The starting design was a helical minibinder of 87 residues that laid its first helix across the target, large ribosomal subunit protein bL9 from Micrococcaceae.

Starting design: SEEEEEEEEEERELMSILAFIKLALVLDGDEDEEVAEEVFEFAKRRVKNGKMDAEDLRKAVKSRDPEKKLKLAQKFIRLYRRYKKRQ

Target: MANQKVILTQEIPGLGSAGDVVDVRNGHARNYLIPRGEAVRWTQGAQQQVEQLRANREARQERSLEAAQAQAAQLAEAPIQVQMQAGDTGRLFGSVTTNAIVDAIAEAGKGDVDRRSVIGANDIRALGTYPIQIRLHEDVLAEAKVSVIPAPKK

Folding the sequences together gives this model.
Amino acid sequence: MANQKVILTQEIPGLGSAGDVVDVRNGHARNYLIPRGEAVRWTQGAQQQVEQLRANREARQERSLEAAQAQAAQLAEAPIQVQMQAGDTGRLFGSVTTNAIVDAIAEAGKGDVDRRSVIGANDIRALGTYPIQIRLHEDVLAEAKVSVIPAPKK
Amino acid sequence: SEEEEEEEEEERELMSILAFIKLALVLDGDEDEEVAEEVFEFAKRRVKNGKMDAEDLRKAVKSRDPEKKLKLAQKFIRLYRRYKKRQ
Repeated sequence: MANQKVILTQEIPGLGSAGDVVDVRNGHARNYLIPRGEAVRWTQGAQQQVEQLRANREARQERSLEAAQAQAAQLAEAPIQVQMQAGDTGRLFGSVTTNAIVDAIAEAGKGDVDRRSVIGANDIRALGTYPIQIRLHEDVLAEAKVSVIPAPKK
Repeated sequence: SEEEEEEEEEERELMSILAFIKLALVLDGDEDEEVAEEVFEFAKRRVKNGKMDAEDLRKAVKSRDPEKKLKLAQKFIRLYRRYKKRQ
């Protein structure tokens, strides 16, 4: 009739969430929870591994967020210069592509961005400076500007 | 017999390891619990069918390296997703 500690591998209503240590009757642990893979037996080593898993995820999330915030600051420091061929009036033959913007960001040493994460770069057909947004992280939306300038001739 | 007792103990150890890998998917791998359960059942079948080496599982647990556990969990996810696409 004694209890034992187990670590839950999933949420179990009325008992706890994944990673929680709970006291349950020995029979319930041995005959129901553990055989179904819904819990593992508690040991000091298992508890340390659970804490390592949580810390590892937290550290990875912190590094990812910090990197995105730093990149956003770099992108905001100065307009991203994109060189395009233009006519005498400053109009382009076509539009600035997201590929051109991504390449210009990399050439400026401001990192790599996913082409699909660039927002507001539609229909840029003339020289000038245009605001854009870049999704660097679930929680980080960078505000940047694209400066479309004439390509050097010859 | 001693062989039967050893096989039963080894199977319990493997099942416990698989359950812990399921937990790693939820805690470190950021997966839904339903996906983690599906991966757990898939991995259980692969081990019983001899398609997944139990030694790789034991090495990941004994290493105490959380990156190795996460890599093994992600391997199970990739194998599971490939299996689902073929159905």

Along that helix, the binder's Phe20, Ala24, Leu27 and Asp28 gathered around target Leu53, while its Leu23 rested against target Thr9 and Ala18. At one edge, binder Asp28 and Asp30 formed salt bridges with target Arg60 and Arg57, respectively. At another, binder Lys22 and Glu33 made hydrogen bonds to the target loop carrying Gln10 and Glu11. All structures and changes in binding came from prediction, not from measurement. Below, residues belong to the binder unless assigned to the target.

The first mutant had tyrosine in place of Leu27 and asparagine in place of Asp28. Both original residues touched target Leu53, and the aspartate also paired with target Arg60. Predicted affinity was far lower, and no reliable pose emerged. Removing the charge or enlarging the side chain beside it could each have been responsible.

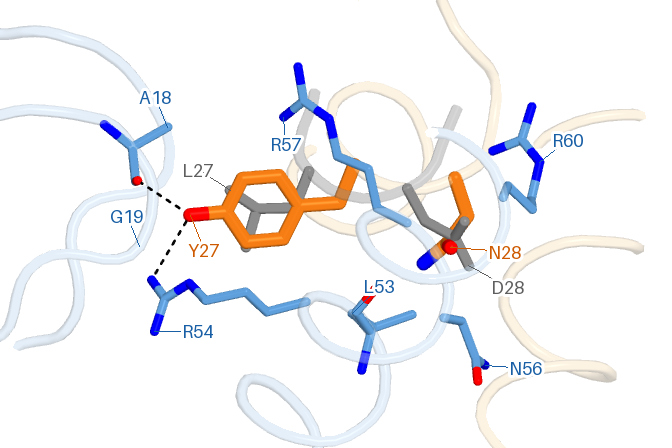
Tyrosine in place of Leu27 and asparagine in place of Asp28, with old side chains in gray, new ones in orange, and target residues including Leu53, Arg57 and Arg60 in blue. Each close-up shows one of several predicted models, with close polar atoms joined by dashes; the text counts only contacts that most of the models share.

Next came phenylalanine in place of Leu27, beside target Leu53, and glutamate in place of Lys69, which leaned on target Gln49. This mutant came out far behind in the prediction and could not be placed with confidence. Two aromatic replacements now hinted at limited room around position 27, although neither was tested alone.

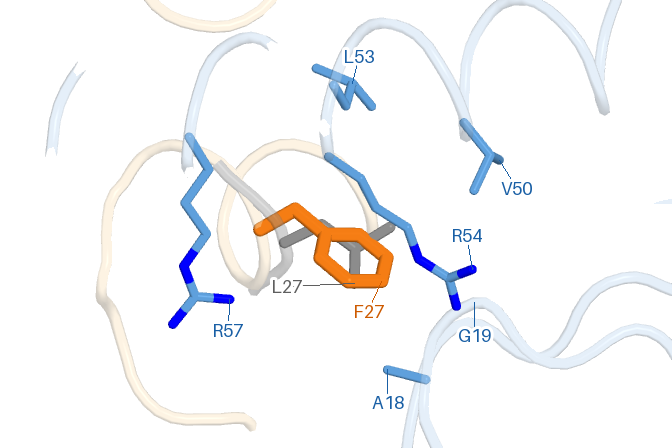
Phenylalanine in place of Leu27, near target Val50, Leu53 and Arg54.

Valine in place of Phe20 was combined with serine in place of Asp28. The ring had covered target Gln49, Val50 and Leu53, and the acid had engaged target Leu53 and Arg60. The mutant was inferior to the starting design by the score. Valine touched only target Val40, serine kept just the backbone hydrogen bond to target Arg60, and Asp30 lost its salt bridge too. Less nonpolar coverage and weaker charge pairing were both plausible causes.

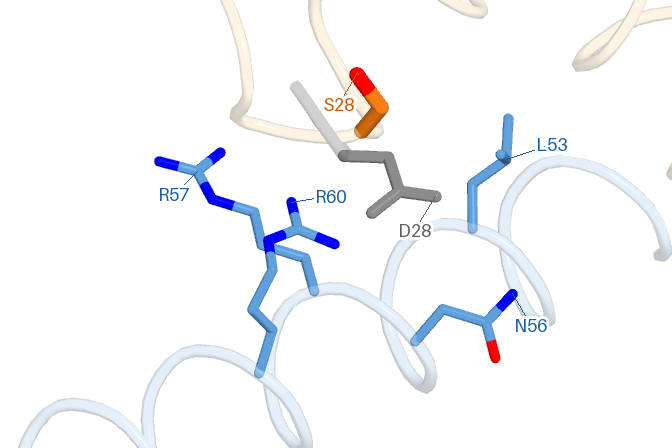
Serine in place of Asp28, near target Leu53, Arg57 and Arg60.

Another mutant put phenylalanine in place of Arg12 and alanine in place of Met15, first-helix residues with no lasting hold on the target. It came out ahead in the prediction and became the best design so far, so both edits were carried forward. Neither new side chain made a stable contact, but the binder repositioned. Phe20 traded its earlier partners for target Val40, Leu27 reached target Val50, and Arg64 gained a backbone hydrogen bond with target Arg41. The benefit seemed indirect and could not be assigned to either edit.

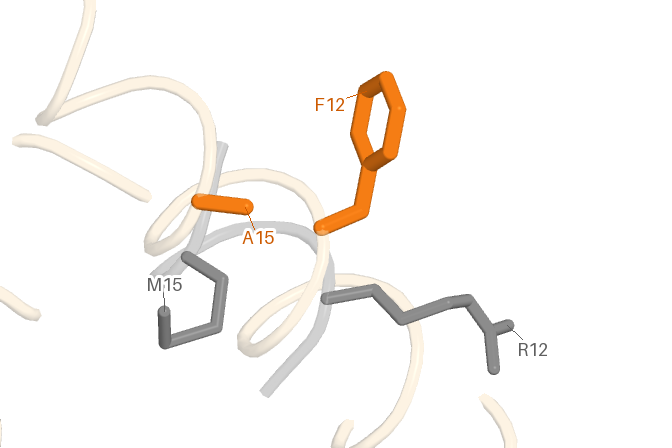
Phenylalanine in place of Arg12 and alanine in place of Met15, with the old binder overlaid on the new pose.

That design then received leucine in place of Phe20, now against target Val40, and valine in place of Leu70, which met target Gln49 from the fourth helix. The pair was predicted to be severely damaging, and no dependable pose was found. Both replacements were nonpolar but smaller, suggesting that hydrophobic character alone could not stand in for size and shape.

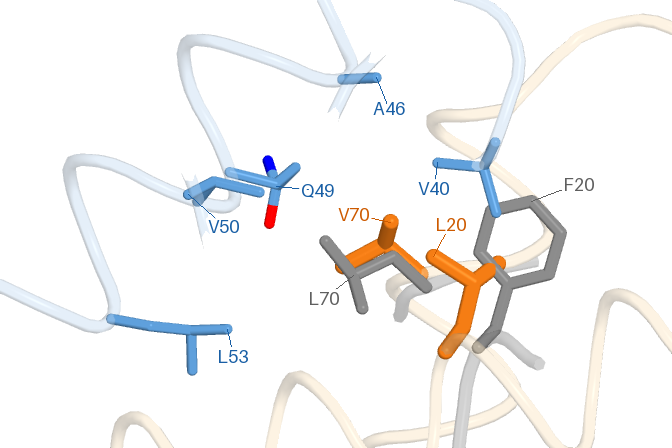
Valine in place of Leu70 and leucine in place of Phe20, near target Val40, Gln49 and Val50.

In the fourth helix, alanine in place of Pro66 accompanied leucine in place of Gln74. The proline had sat against target Arg41 and Thr43, and the glutamine against target Leu53. Predicted affinity was lower. Leucine preserved the glutamine's contact, but alanine only grazed the target, and Arg64 lost its hydrogen bond. The proline ring may have offered a fit that a methyl group could not.

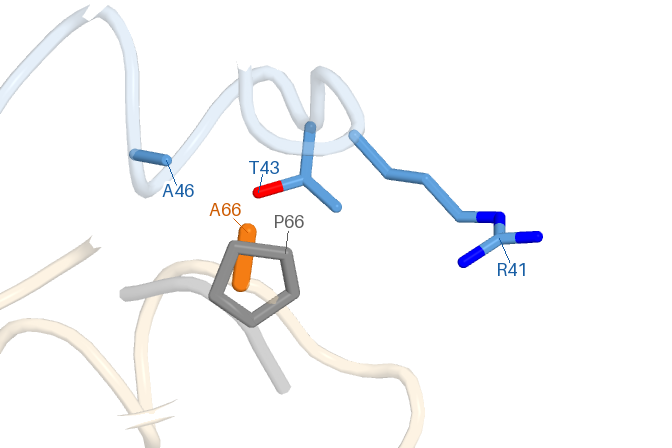
Alanine in place of Pro66, near target Arg41, Thr43 and Ala46.

The next mutant carried asparagine in place of Ala19, which lay against target Gly37, and aspartate in place of Glu67, which touched target Gly45 and Gln49. By the score it was inferior to the best design so far. Both glycine contacts survived, and aspartate even formed hydrogen bonds with target Gln49, so the contacts did not explain the decline.

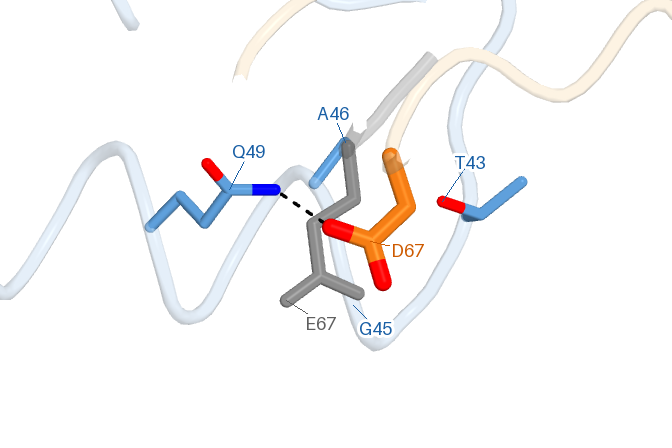
Aspartate in place of Glu67, near target Gly45 and Gln49.

Asparagine in place of Ala19 was also tried with leucine in place of Gln74, at positions that had touched target Gly37 and Leu53, respectively. This combination came out behind in the prediction. Both contacts persisted, leaving no clear cause. One possibility was that a polar amide at position 19 gave up water without gaining a hydrogen bond to the target.

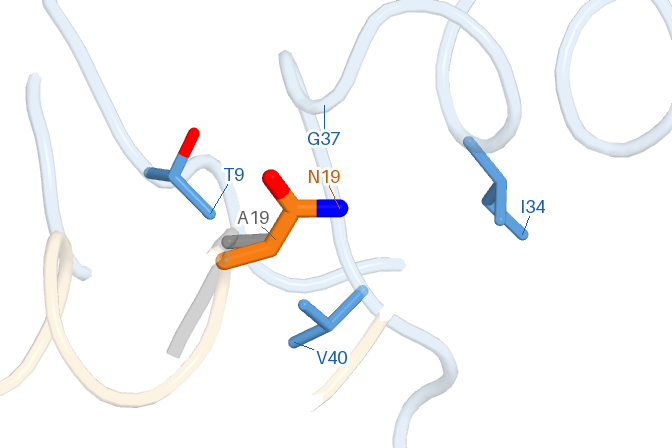
Asparagine in place of Ala19, near target Thr9, Gly37 and Val40.

Glutamate in place of Arg64 was then paired with alanine in place of Pro66. The loop arginine had made a backbone hydrogen bond with target Arg41, and the proline had rested on target Arg41 and Thr43. The edits were predicted to be damaging. Glutamate found no regular partner and alanine again only brushed the surface, suggesting that this corner of the interface had loosened.

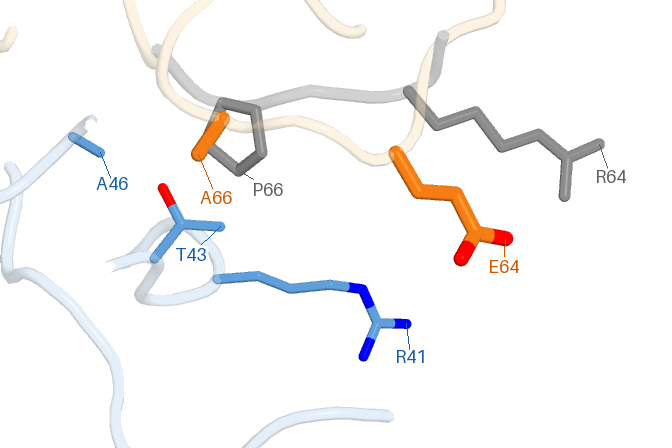
Alanine in place of Pro66 and glutamate in place of Arg64, near target Arg41 and Thr43.

A further mutant had leucine in place of Lys22, which lacked a consistent contact in this pose, and histidine in place of Asp65, which skimmed target Arg41 and Thr43. Its predicted affinity was much lower. Leucine settled against target Thr9 and Gly37, while histidine held no contact. The binder shifted, bringing Glu9 to target Arg30 and Phe12 to target Arg30 and Ile34, but parting Val26 from target Ala18 and both Arg64 and Pro66 from target Arg41. This exchange did not readily explain so large a drop.

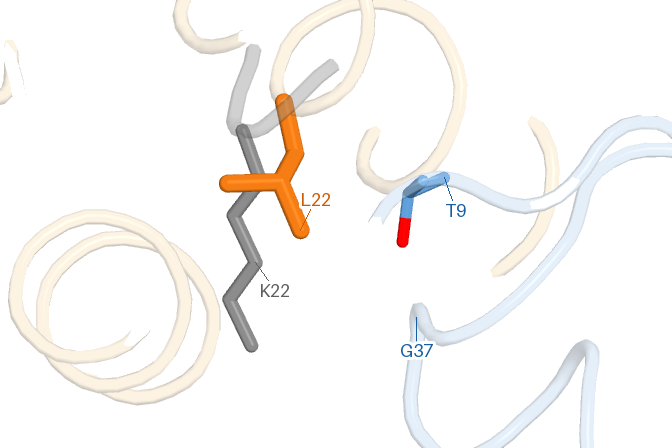
Leucine in place of Lys22, near target Thr9 and Gly37.

Asparagine in place of Ser16 came together with threonine in place of Lys69. Neither old residue steadily touched the target in the best design so far. The mutant was superior by the score, and both edits were carried forward. Asn16 lay against target Ile34 and hydrogen-bonded to the backbone of target Arg41, while Thr69 bonded to target Gln49. In the shifted pose, Phe12 met target Arg30 and Ile34, and Phe20 reached target Ala46. The preceding mutant had shown the same Phe12 gains and the same losses at Val26, Arg64 and Pro66, so the new hydrogen bonds were a likelier source of the benefit, though neither edit was isolated.

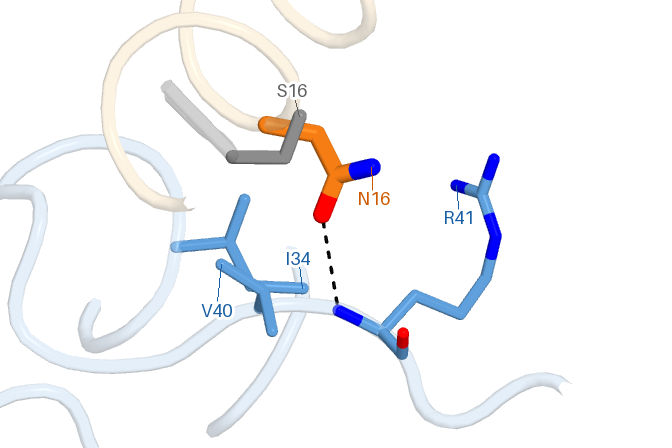
Asparagine in place of Ser16, near target Ile34, Val40 and Arg41, with the old binder overlaid on the new pose.

On this new background, valine in place of Phe20 joined alanine in place of Pro66. The phenylalanine had been nestled among target Val40, Ala46, Gln49 and Val50, and the proline now met target Gln52 and Leu53. The mutant fell far behind in the prediction, with no trustworthy pose. As before at these positions, smaller side chains probably left space unfilled.

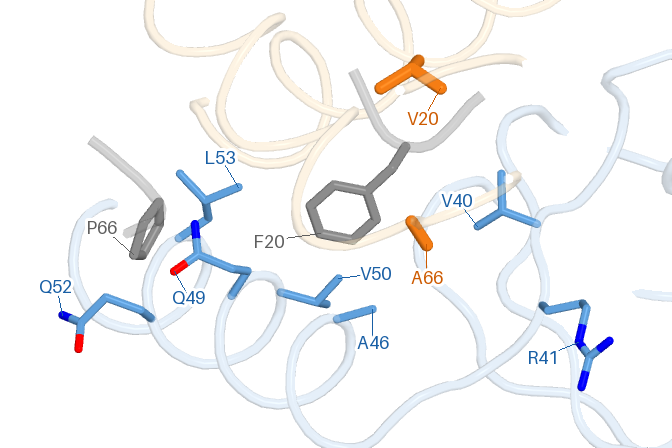
Valine in place of Phe20 and alanine in place of Pro66, near target Val40, Val50, Gln52 and Leu53.

Glycine in place of Ala19 was tested with glutamate in place of Arg64, whose predecessors had touched target Gly37 and Gly45, respectively. The pair was predicted to be tolerated, with about the same affinity, and was not carried forward. Glycine only grazed target Thr9 and Val40, while glutamate lay against target Gly45 and Gln49. Asn16 added contact with target Arg41, and Leu23 lost target Ile7. Gains and losses may have cancelled.

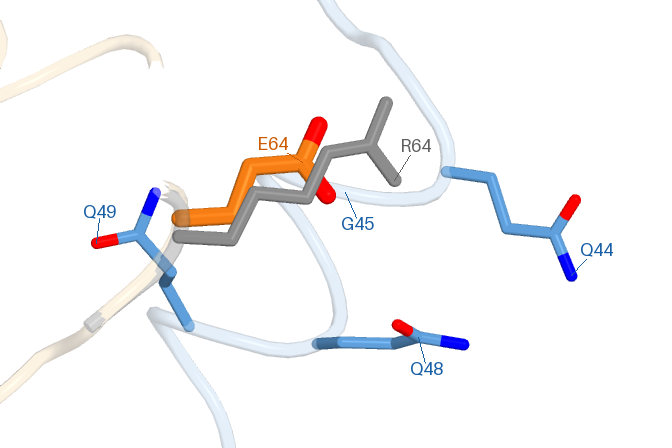
Glutamate in place of Arg64, near target Gly45 and Gln49.

Another pairing put glutamine in place of Glu37, a second-helix residue in faint contact with target Gln10 and Arg36, and glutamine in place of Pro66, beside target Gln52 and Leu53. It was far inferior by the score and gave no convincing pose. Proline's rigidity may have helped position the fourth helix, although losing an acid near target Arg36 could also have mattered.

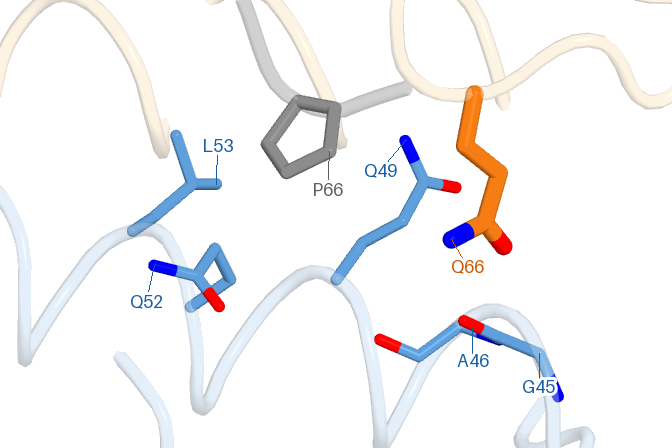
Glutamine in place of Pro66, near target Gln49, Gln52 and Leu53, with the mutant overlaid on the earlier design's pose.

Phenylalanine in place of Glu13 was combined with glutamate in place of Asp28. The original acids had formed salt bridges with target Arg41 and Arg60, respectively, and Asp28 also touched target Leu53. Predicted affinity was far lower. Phenylalanine found no stable partner, and glutamate kept only the backbone hydrogen bond to target Arg60. The binder slid toward its earlier pose, taking Phe12 and Asn16 off target Ile34. The lost salt bridges were a likely cause, and keeping the charge at position 28 had not been enough to keep its pairing.

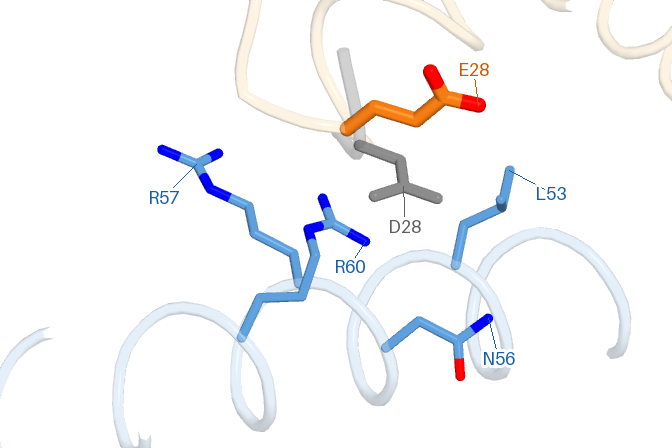
Glutamate in place of Asp28, near target Leu53, Arg57 and Arg60.

The best design overall therefore had phenylalanine in place of Arg12, alanine in place of Met15, asparagine in place of Ser16 and threonine in place of Lys69. Its predicted affinity was far higher than that of the starting design, and its interface was modelled with confidence.

Final design: SEEEEEEEEEEFELANILAFIKLALVLDGDEDEEVAEEVFEFAKRRVKNGKMDAEDLRKAVKSRDPEKTLKLAQKFIRLYRRYKKRQ

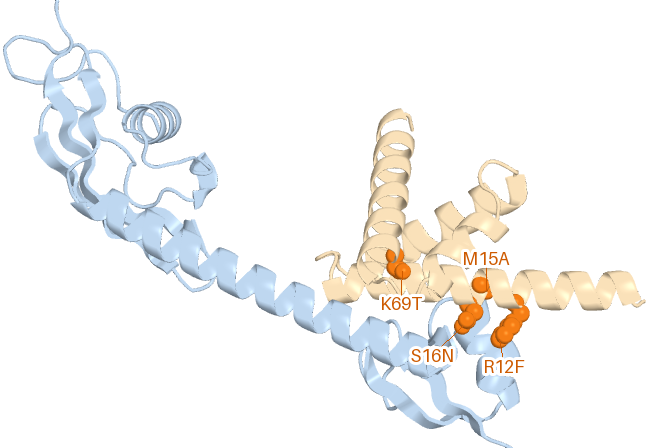
The whole final complex, with the target in pale blue, the binder in pale orange and the side chains that differ from the start as orange spheres.

Against this target, the predictions favored a long first helix with a closely fitted nonpolar face. Phe12 and Ala15 met target Ile34, a large ring at position 20 spanned target Val40, Ala46, Gln49 and Val50, and Leu23, Ala24 and Leu27 covered target Ile7, Leu53 and Val50, respectively. Around that face, acids at positions 9, 13, 28 and 30 paired with target Arg30, Arg41, Arg60 and Arg57. Short polar side chains at 16 and 69 supplied hydrogen bonds, Lys22 bonded to target Gln10 and Gly37, and Pro66 rested against the target's helix.

Because the edits came in pairs, each single preference remained an inference. With that caution, the predictions favored avoiding smaller side chains at 20, aromatic rings at 27, asparagine at 19, and replacement of Asp28 or Pro66. They also argued against trading Glu13 or Lys22 for nonpolar residues, even where new contacts appeared.